# Fitting a helical minibinder to Brassica ENY2

The site on Brassica ENY2, a transcription and mRNA export factor, posed a problem of mixed chemistry: its helices placed greasy side chains among lysines and arginines, so a binder had to cover nonpolar surface while accommodating charge. Nothing here was measured; every structure and effect was a prediction.

Target sequence: MVLVESGEKENLMELVRDRLVESGWKDEMRIACREHVKKKGRKDVTVDELIRVITPKGRASVPDAVKEELLNRIQKFIQSAAL

Starting binder, 94 residues: EEEEEEEEEEEIEELREILKSILELMKEAKKEARRKERRRKRKKRRDKDDDGDDGDDLADQVMDYLLEAFAYETYFRAVSRFIKLRERRKRRRR

Computed backbone of the complex, before any changes:
């Protein structure tokens, strides 16, 4: 309840978003999307196909450091909110 | 002691409701990306003279969705892990 009430949920979402941008994840996925469109041909590519093809790569590319930072922030916040 | 356990269960349920809302947001974003693609495709049937960068537009549109989706998914997984850990700690009460 404290996590939701304090707005920390939205702060953590923004943190993850920023870290993905900072790590180069967004740029890497954007390049992968463009390469797929070039290979397949623009007329033959749909939004659904790009999502399907890029999703596994995106999951594999999320840096472990981002995941660890998020876990630490959640743990600290829960600990602090118990005060 | 029972009241404390009920609050923990309510926190877990709130986290699950948050996960459900995240999935809905991803679904709506995907739906909007499809709608935008349909509009763009319809415009191109009329205006064929200036669309050399359409692949870039499609990639950018999908990347808006993917960034949001993966930020939410990463958060989702972290919350799920905390729920799992708290469920393990509850075992000591039994």
């Amino acid at each position: 309840m404290v996590l939701v009430e304090s707005g920390e949920k939205e702060n953590l979402m923004e943190l993850v978003r920023d870290r993905l941008v900072e790590s180069g994840w967004k740029d890497e996925m954007r390049i992968a999307c463009r390469e797929h469109v070039k290979k397949k041909g623009r007329k033959d590519v749909t939004v659904d196909e790009l999502i399907r093809v890029i999703t596994p790569k995106g999951r594999a590319s999320v840096p472990d450091a981002v995941k660890e930072e998020l876990l630490n922030r959640i743990q600290k916040f829960i600990q602090s909110a118990a005060l | 002691e029972e009241e404390e356990e009920e609050e923990e269960e309510e926190e877990i349920e709130e986290l699950r409701e948050i996960l459900k809302s995240i999935l809905e947001l991803m679904k709506e974003a995907k739906k909007e990306a499809r709608r935008k693609e349909r509009r763009r495709k319809r415009k191109k049937r009329r205006d064929k003279d200036d669309d050399g960068d359409d692949g870039d537009d499609l990639a950018d549109q999908v990347m808006d969705y993917l960034l949001e989706a993966f930020a939410y998914e990463t958060y989702f997984r972290a919350v799920s892990r905390f729920i799992k850990l708290r469920e393990r700690r509850k075992r000591r009460r039994r």

The binder initially met the target mainly through its second helix. Each variant was built on the working design, the best so far, and replacements always refer to binder residues.

## 1. p.Glu68Met

Binder Glu68, in helix 2, formed a salt bridge with target Arg17. The replacement was likely a wash and was not kept. Met68 found no steady partner, suggesting that the bridge was dispensable or was offset by a new hydrogen bond from binder Glu37 to the target Val47 backbone.

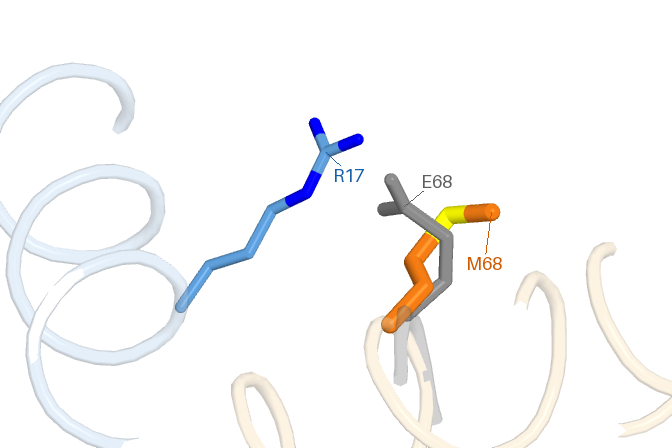
The p.Glu68Met replacement beside target Arg17, with the old side chain gray, the new one orange and target residues blue. Only one of the repeated predictions is pictured each time, with dashes for its possible hydrogen bonds; only those that persist from model to model count as bonds in the text.

## 2. p.Asp56Asn + p.Leu66Glu + p.Tyr75Phe + p.Phe82Trp

Along helix 2, Asp56 paired with target Arg34, Leu66 touched target Ile54, Tyr75 lay against target Lys9, Leu12, Leu70 and Ile74, and Phe82 covered target Leu71, Ile74 and Gln75. Benchmarked against the working design, this variant ranked lower for predicted binding and was dropped. Asn56 retained only a hydrogen bond, and Glu66 put a charge against target Ile51. Either could have hurt, but neither was tested alone.

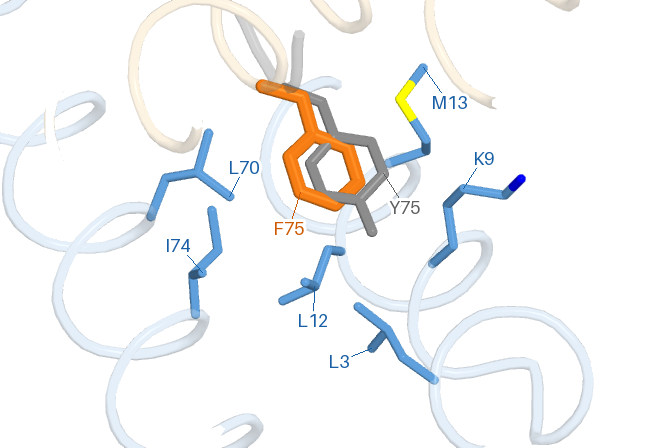
The p.Tyr75Phe replacement among target Lys9, Leu12, Met13, Leu70 and Ile74.

## 3. p.Ala59Thr + p.Leu66Ile + p.Glu73Asp + p.Arg81Phe

Binder Ala59 grazed target Arg30, Cys33 and Arg34, while Leu66, Glu73 and Arg81 met target Ile54, Arg59 and Leu71, respectively. With these replacements, predicted binding stayed about level, and the working design stood. Thr59 packed more closely, Ile66 more loosely, Asp73 kept the salt bridge and Phe81 kept the leucine contact. Gains and losses may have cancelled.

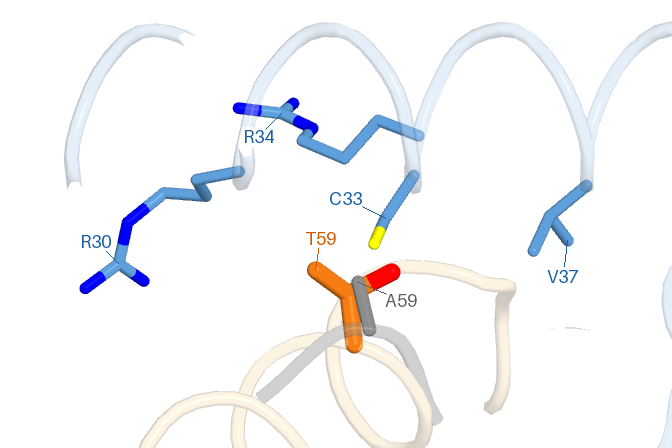
The p.Ala59Thr replacement near target Arg30, Cys33, Arg34 and Val37.

## 4. p.Tyr72Gly

Binder Tyr72 rested on target Met13. Removing its side chain was likely neutral and was not adopted. Gly72 scarcely reached the methionine, so the ring had probably contributed little.

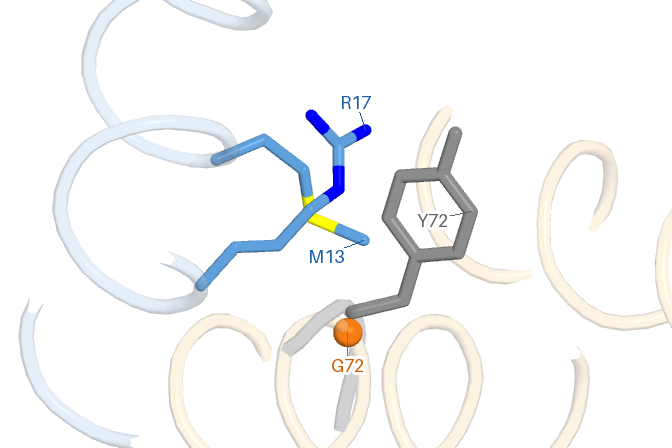
The p.Tyr72Gly replacement near target Met13 and Arg17.

## 5. p.Ile22Tyr

Binder Ile22, in helix 1, had no consistent target contact. The tyrosine variant ranked higher for predicted binding and became the working design. Tyr22 also lacked a steady partner in this model, so its contacts did not explain the gain. Elsewhere, an unfavorable approach between binder Lys44 and target Arg42 disappeared.

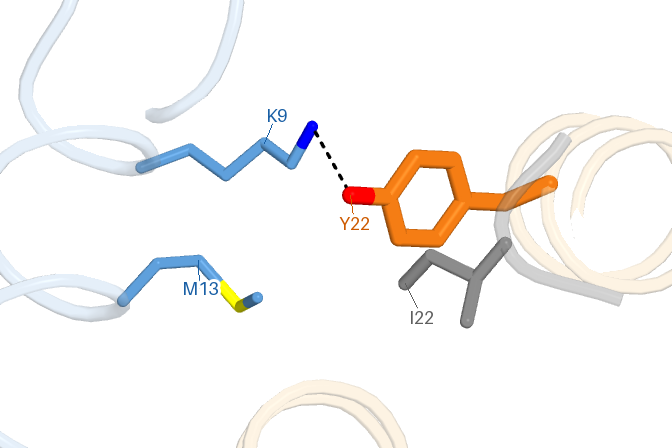
The p.Ile22Tyr replacement near target Lys9 and Met13.

## 6. p.Ala71Glu

Binder Ala71 sat against target Met13 and Val16. With glutamate there, binding was expected to persist essentially unchanged, and alanine stayed. Glu71 formed a salt bridge with target Arg17 while binder Glu68 lost its own, apparently exchanging one bridge for another.

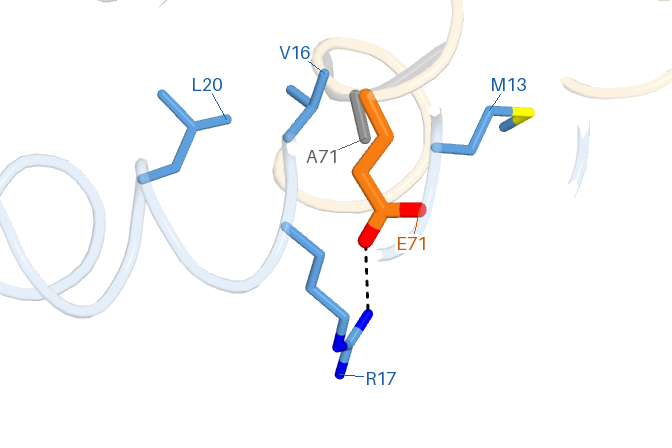
The p.Ala71Glu replacement among target Met13, Val16, Arg17 and Leu20.

## 7. p.Leu58Trp

Binder Leu58, early in helix 2, leaned on target Leu50. Tryptophan was a predicted setback and was discarded. It reached target Val45 and Val47 as well as Leu50, so the extra contact brought no benefit. Perhaps the rigid ring suited this aliphatic patch less well than leucine.

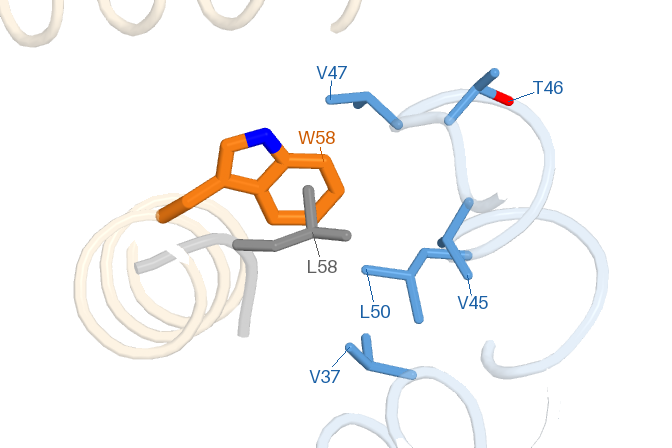
The p.Leu58Trp replacement beside target Val45, Val47 and Leu50.

## 8. p.Phe82His

Binder Phe82 covered target Ile74, Gln75 and Ile78. Against the working design, the histidine variant ranked about equally for predicted binding and was not retained. His82 touched the same residues, suggesting that a smaller, more polar ring could serve here.

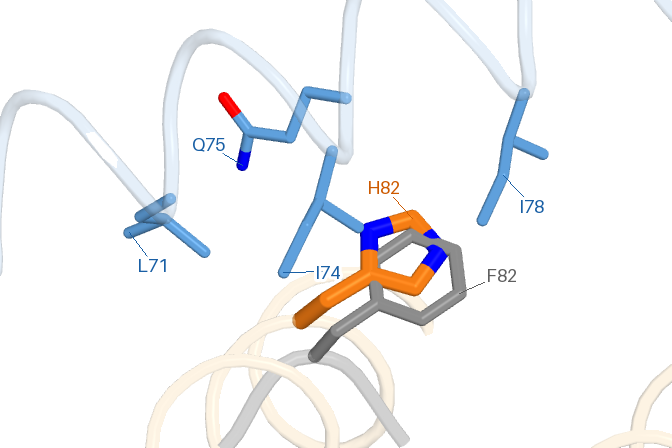
The p.Phe82His replacement beside target Ile74, Gln75 and Ile78.

## 9. p.Glu37Tyr + p.Leu58Tyr + p.Phe70Trp + p.Ala78Phe

Binder Glu37 brushed target Val47, and Leu58 and Ala78 touched target Leu50 and Leu70, respectively. Binder Phe70 nestled against target Trp25, Thr55, Gly58 and Arg59. With these replacements, binding was predicted to weaken sharply, and the set was dropped. No reliable bound arrangement emerged. Four larger side chains may have overcrowded the interface, though none could be singled out.

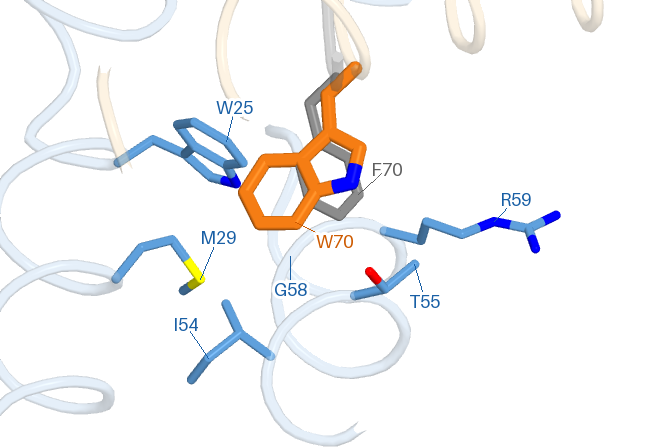
The p.Phe70Trp replacement with target Trp25, Thr55, Gly58 and Arg59.

## 10. p.Thr74Trp

Binder Thr74 contacted target Val16 from helix 2. The replacement was likely a step backward for binding and was not kept. Trp74 lay against target Val62 and Lys67 instead, possibly because it was too large for the space beside Val16.

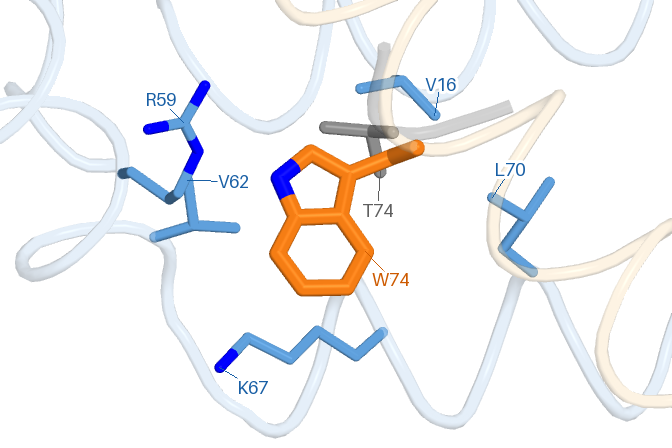
The p.Thr74Trp replacement among target Val16, Val62 and Lys67.

## 11. p.Tyr75Ala

Binder Tyr75 now lay against target Lys9, Leu12 and Met13. The alanine variant ranked above the working design for predicted binding and replaced it. Ala75 kept only the Met13 contact, but binder Glu8 gained target Ile78 and Ala82, and binder Glu11 gained target Lys9. Removing the ring may have let helix 1 settle against the target.

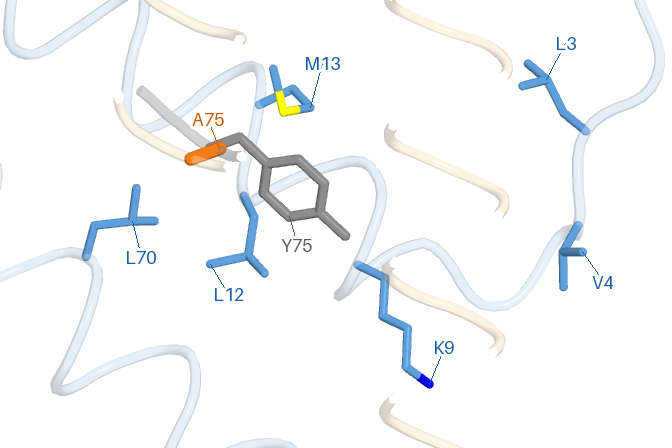
The p.Tyr75Ala replacement near target Lys9, Leu12 and Met13.

## 12. p.Glu11Asp + p.Leu19Glu + p.Tyr22Met + p.Ala59Lys

Binder Glu11 paired with target Lys9 and touched target Ile78 and Ala81. Binder Tyr22 now rested on target Met13, which Leu19 skimmed, and Ala59 abutted target Cys33 and Arg34. With all four replaced, predicted binding fell steeply, and the variant was discarded. Its placement on the target was uncertain. A lysine beside target arginines and the loss of the tyrosine ring were both plausible, unproven causes.

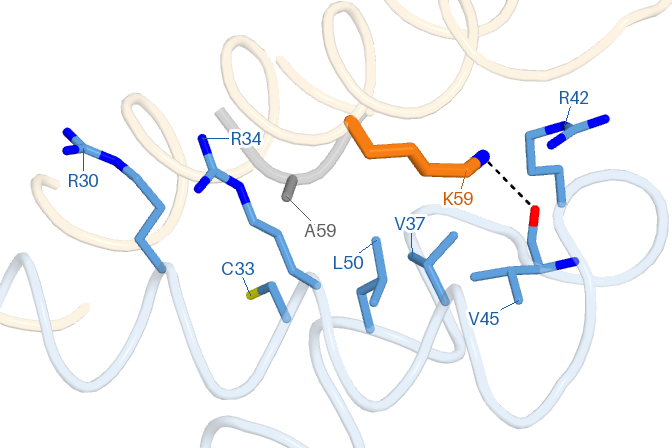
The p.Ala59Lys replacement near target Arg30, Cys33 and Arg34.

## 13. p.Ile18Phe + p.Leu25Met + p.Ala33Leu + p.Asp53Trp

In helix 1, Ile18 touched target Lys9 and Glu10, Leu25 had no steady partner, and Ala33 met target Val47. Binder Asp53, in the loop, formed a salt bridge with target Arg42. The combination was likely an improvement and became the working design.

Phe18 extended to target Met13, Leu33 stayed on target Val47, Met25 made no lasting contact, and Trp53 gave up the bridge. Binder Glu37 gained a hydrogen bond to the target Val47 backbone, and binder Asp64 paired with target Lys26. Fuller nonpolar packing may have helped, but this variant could not apportion credit.

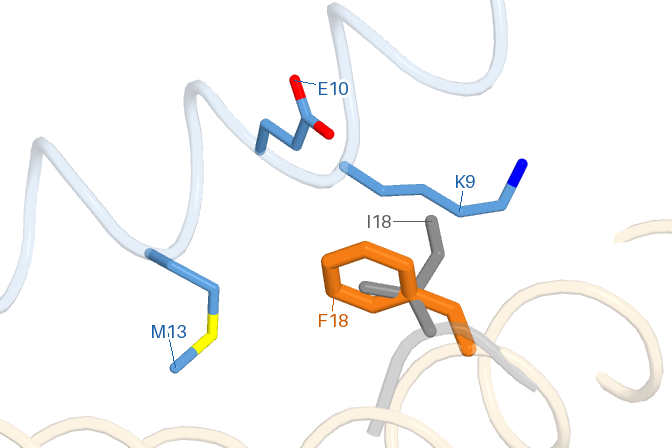
The p.Ile18Phe replacement beside target Lys9, Glu10 and Met13.

## 14. p.Glu14Asp + p.Tyr22Ala + p.Ala71Leu + p.Ala78Glu

Binder Glu14 sat near the like-charged target Glu5, while Tyr22 lay on target Met13 and hydrogen-bonded to target Arg17. Binder Ala71 and Ala78 touched target Val16 and Leu70, respectively. This variant ranked far below the working design for predicted binding and was dropped. Ala22 lost both interactions, Leu71 spread across target Met13, Val16 and Arg17, and Glu78 pressed a charge against target Leu71. Any of these could have contributed.

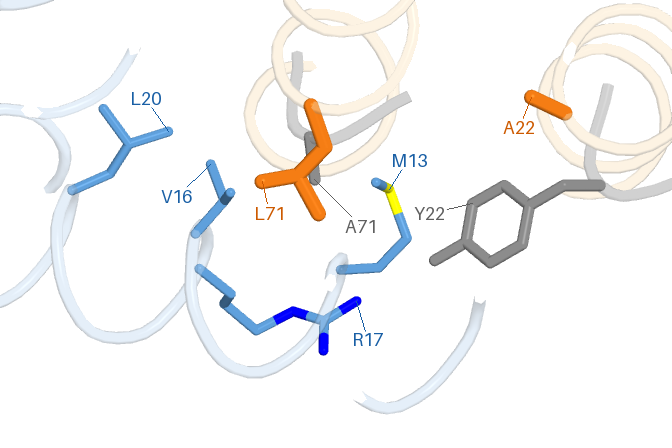
The p.Ala71Leu + p.Tyr22Ala replacements near target Met13, Val16, Arg17 and Leu20.

## 15. p.Phe70Val

Binder Phe70 contacted target Trp25, Thr55, Gly58 and Arg59. With valine, binding was expected to hold roughly steady, and phenylalanine stayed. Val70 retained target Trp25 and Gly58, while binder Leu66 and Arg77 picked up target Thr55 and Arg59, respectively, perhaps compensating for the missing ring.

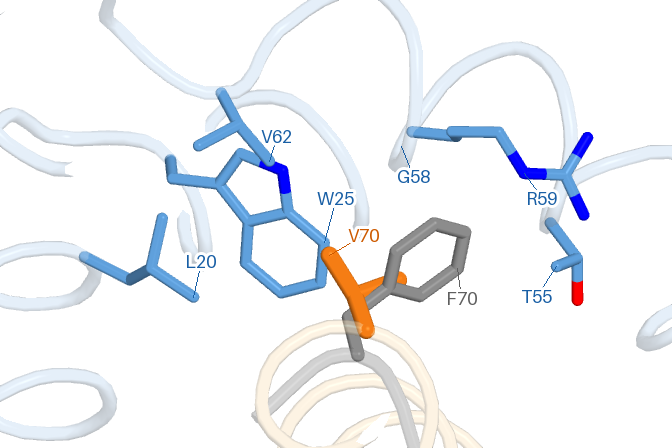
The p.Phe70Val replacement among target Trp25, Thr55, Gly58 and Arg59.

## 16. p.Leu33Ala

Binder Leu33 packed against target Val47. Restoring alanine was likely a major setback and was not kept. Ala33 still touched the valine, but binder Met63 lost target Trp25, and the bridge from binder Asp64 to target Lys26 vanished. Leucine therefore appeared important in this background, possibly by bracing the helices in position.

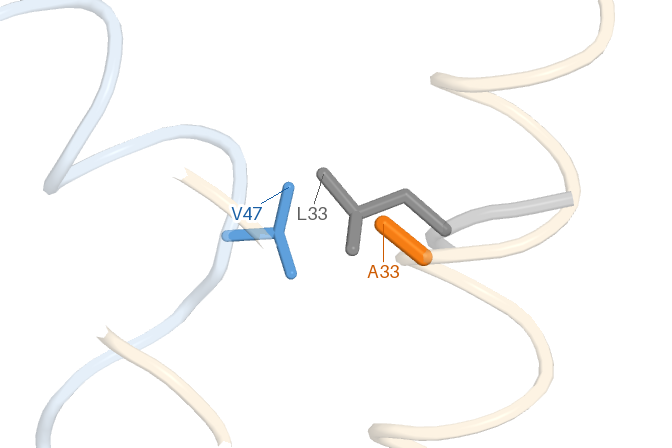
The p.Leu33Ala replacement beside target Val47.

## The resulting design

Variant 13 was the overall best, carrying p.Ile18Phe + p.Ile22Tyr + p.Leu25Met + p.Ala33Leu + p.Asp53Trp + p.Tyr75Ala. Its interface was confidently modelled, and its predicted binding far exceeded that of the starting binder.

Final sequence: EEEEEEEEEEEIEELREFLKSYLEMMKEAKKELRRKERRRKRKKRRDKDDDGWDGDDLADQVMDYLLEAFAYETAFRAVSRFIKLRERRKRRRR

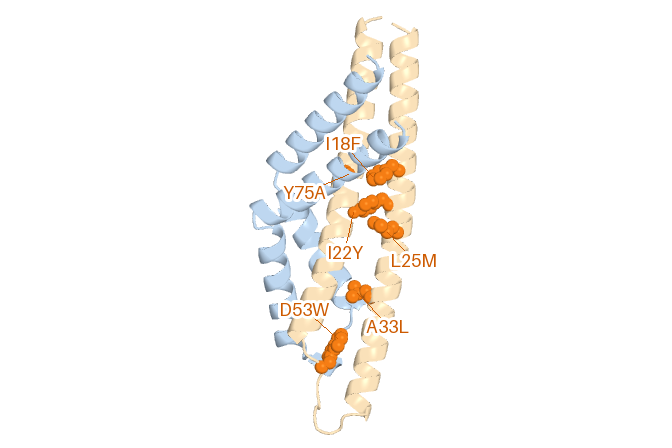
The final complex, with the target pale blue, the binder pale orange and side chains that differ from the start as orange spheres.

## What the predictions favored

The predictions favored a nonpolar stripe on binder helix 2: Leu58, Val62, Met63, Leu66, Leu67 and Phe70 covered the target surface around Leu20, Trp25, Val47, Leu50 and Ile54, while binder Phe82 covered target Ile74 and Ile78. Acidic binder residues 56, 60, 64, 68 and 73 paired with target Arg34, Arg30, Lys26, Arg17 and Arg59, although the Arg17 bridge appeared expendable.

On binder helix 1, the models favored leucine at 33 against target Val47 and tyrosine at 22 beside target Met13 and Arg17. Phe18 joined that patch but was never tested alone. On helix 2, alanine was preferred to tyrosine at 75, while positions 70, 72 and 82 tolerated smaller residues.

The clearest things to avoid were tryptophan at binder positions 58 or 74 and shrinking Leu33. New charges against target hydrophobic residues, or lysine beside its arginines, were also suspect, though seen only in combined replacements.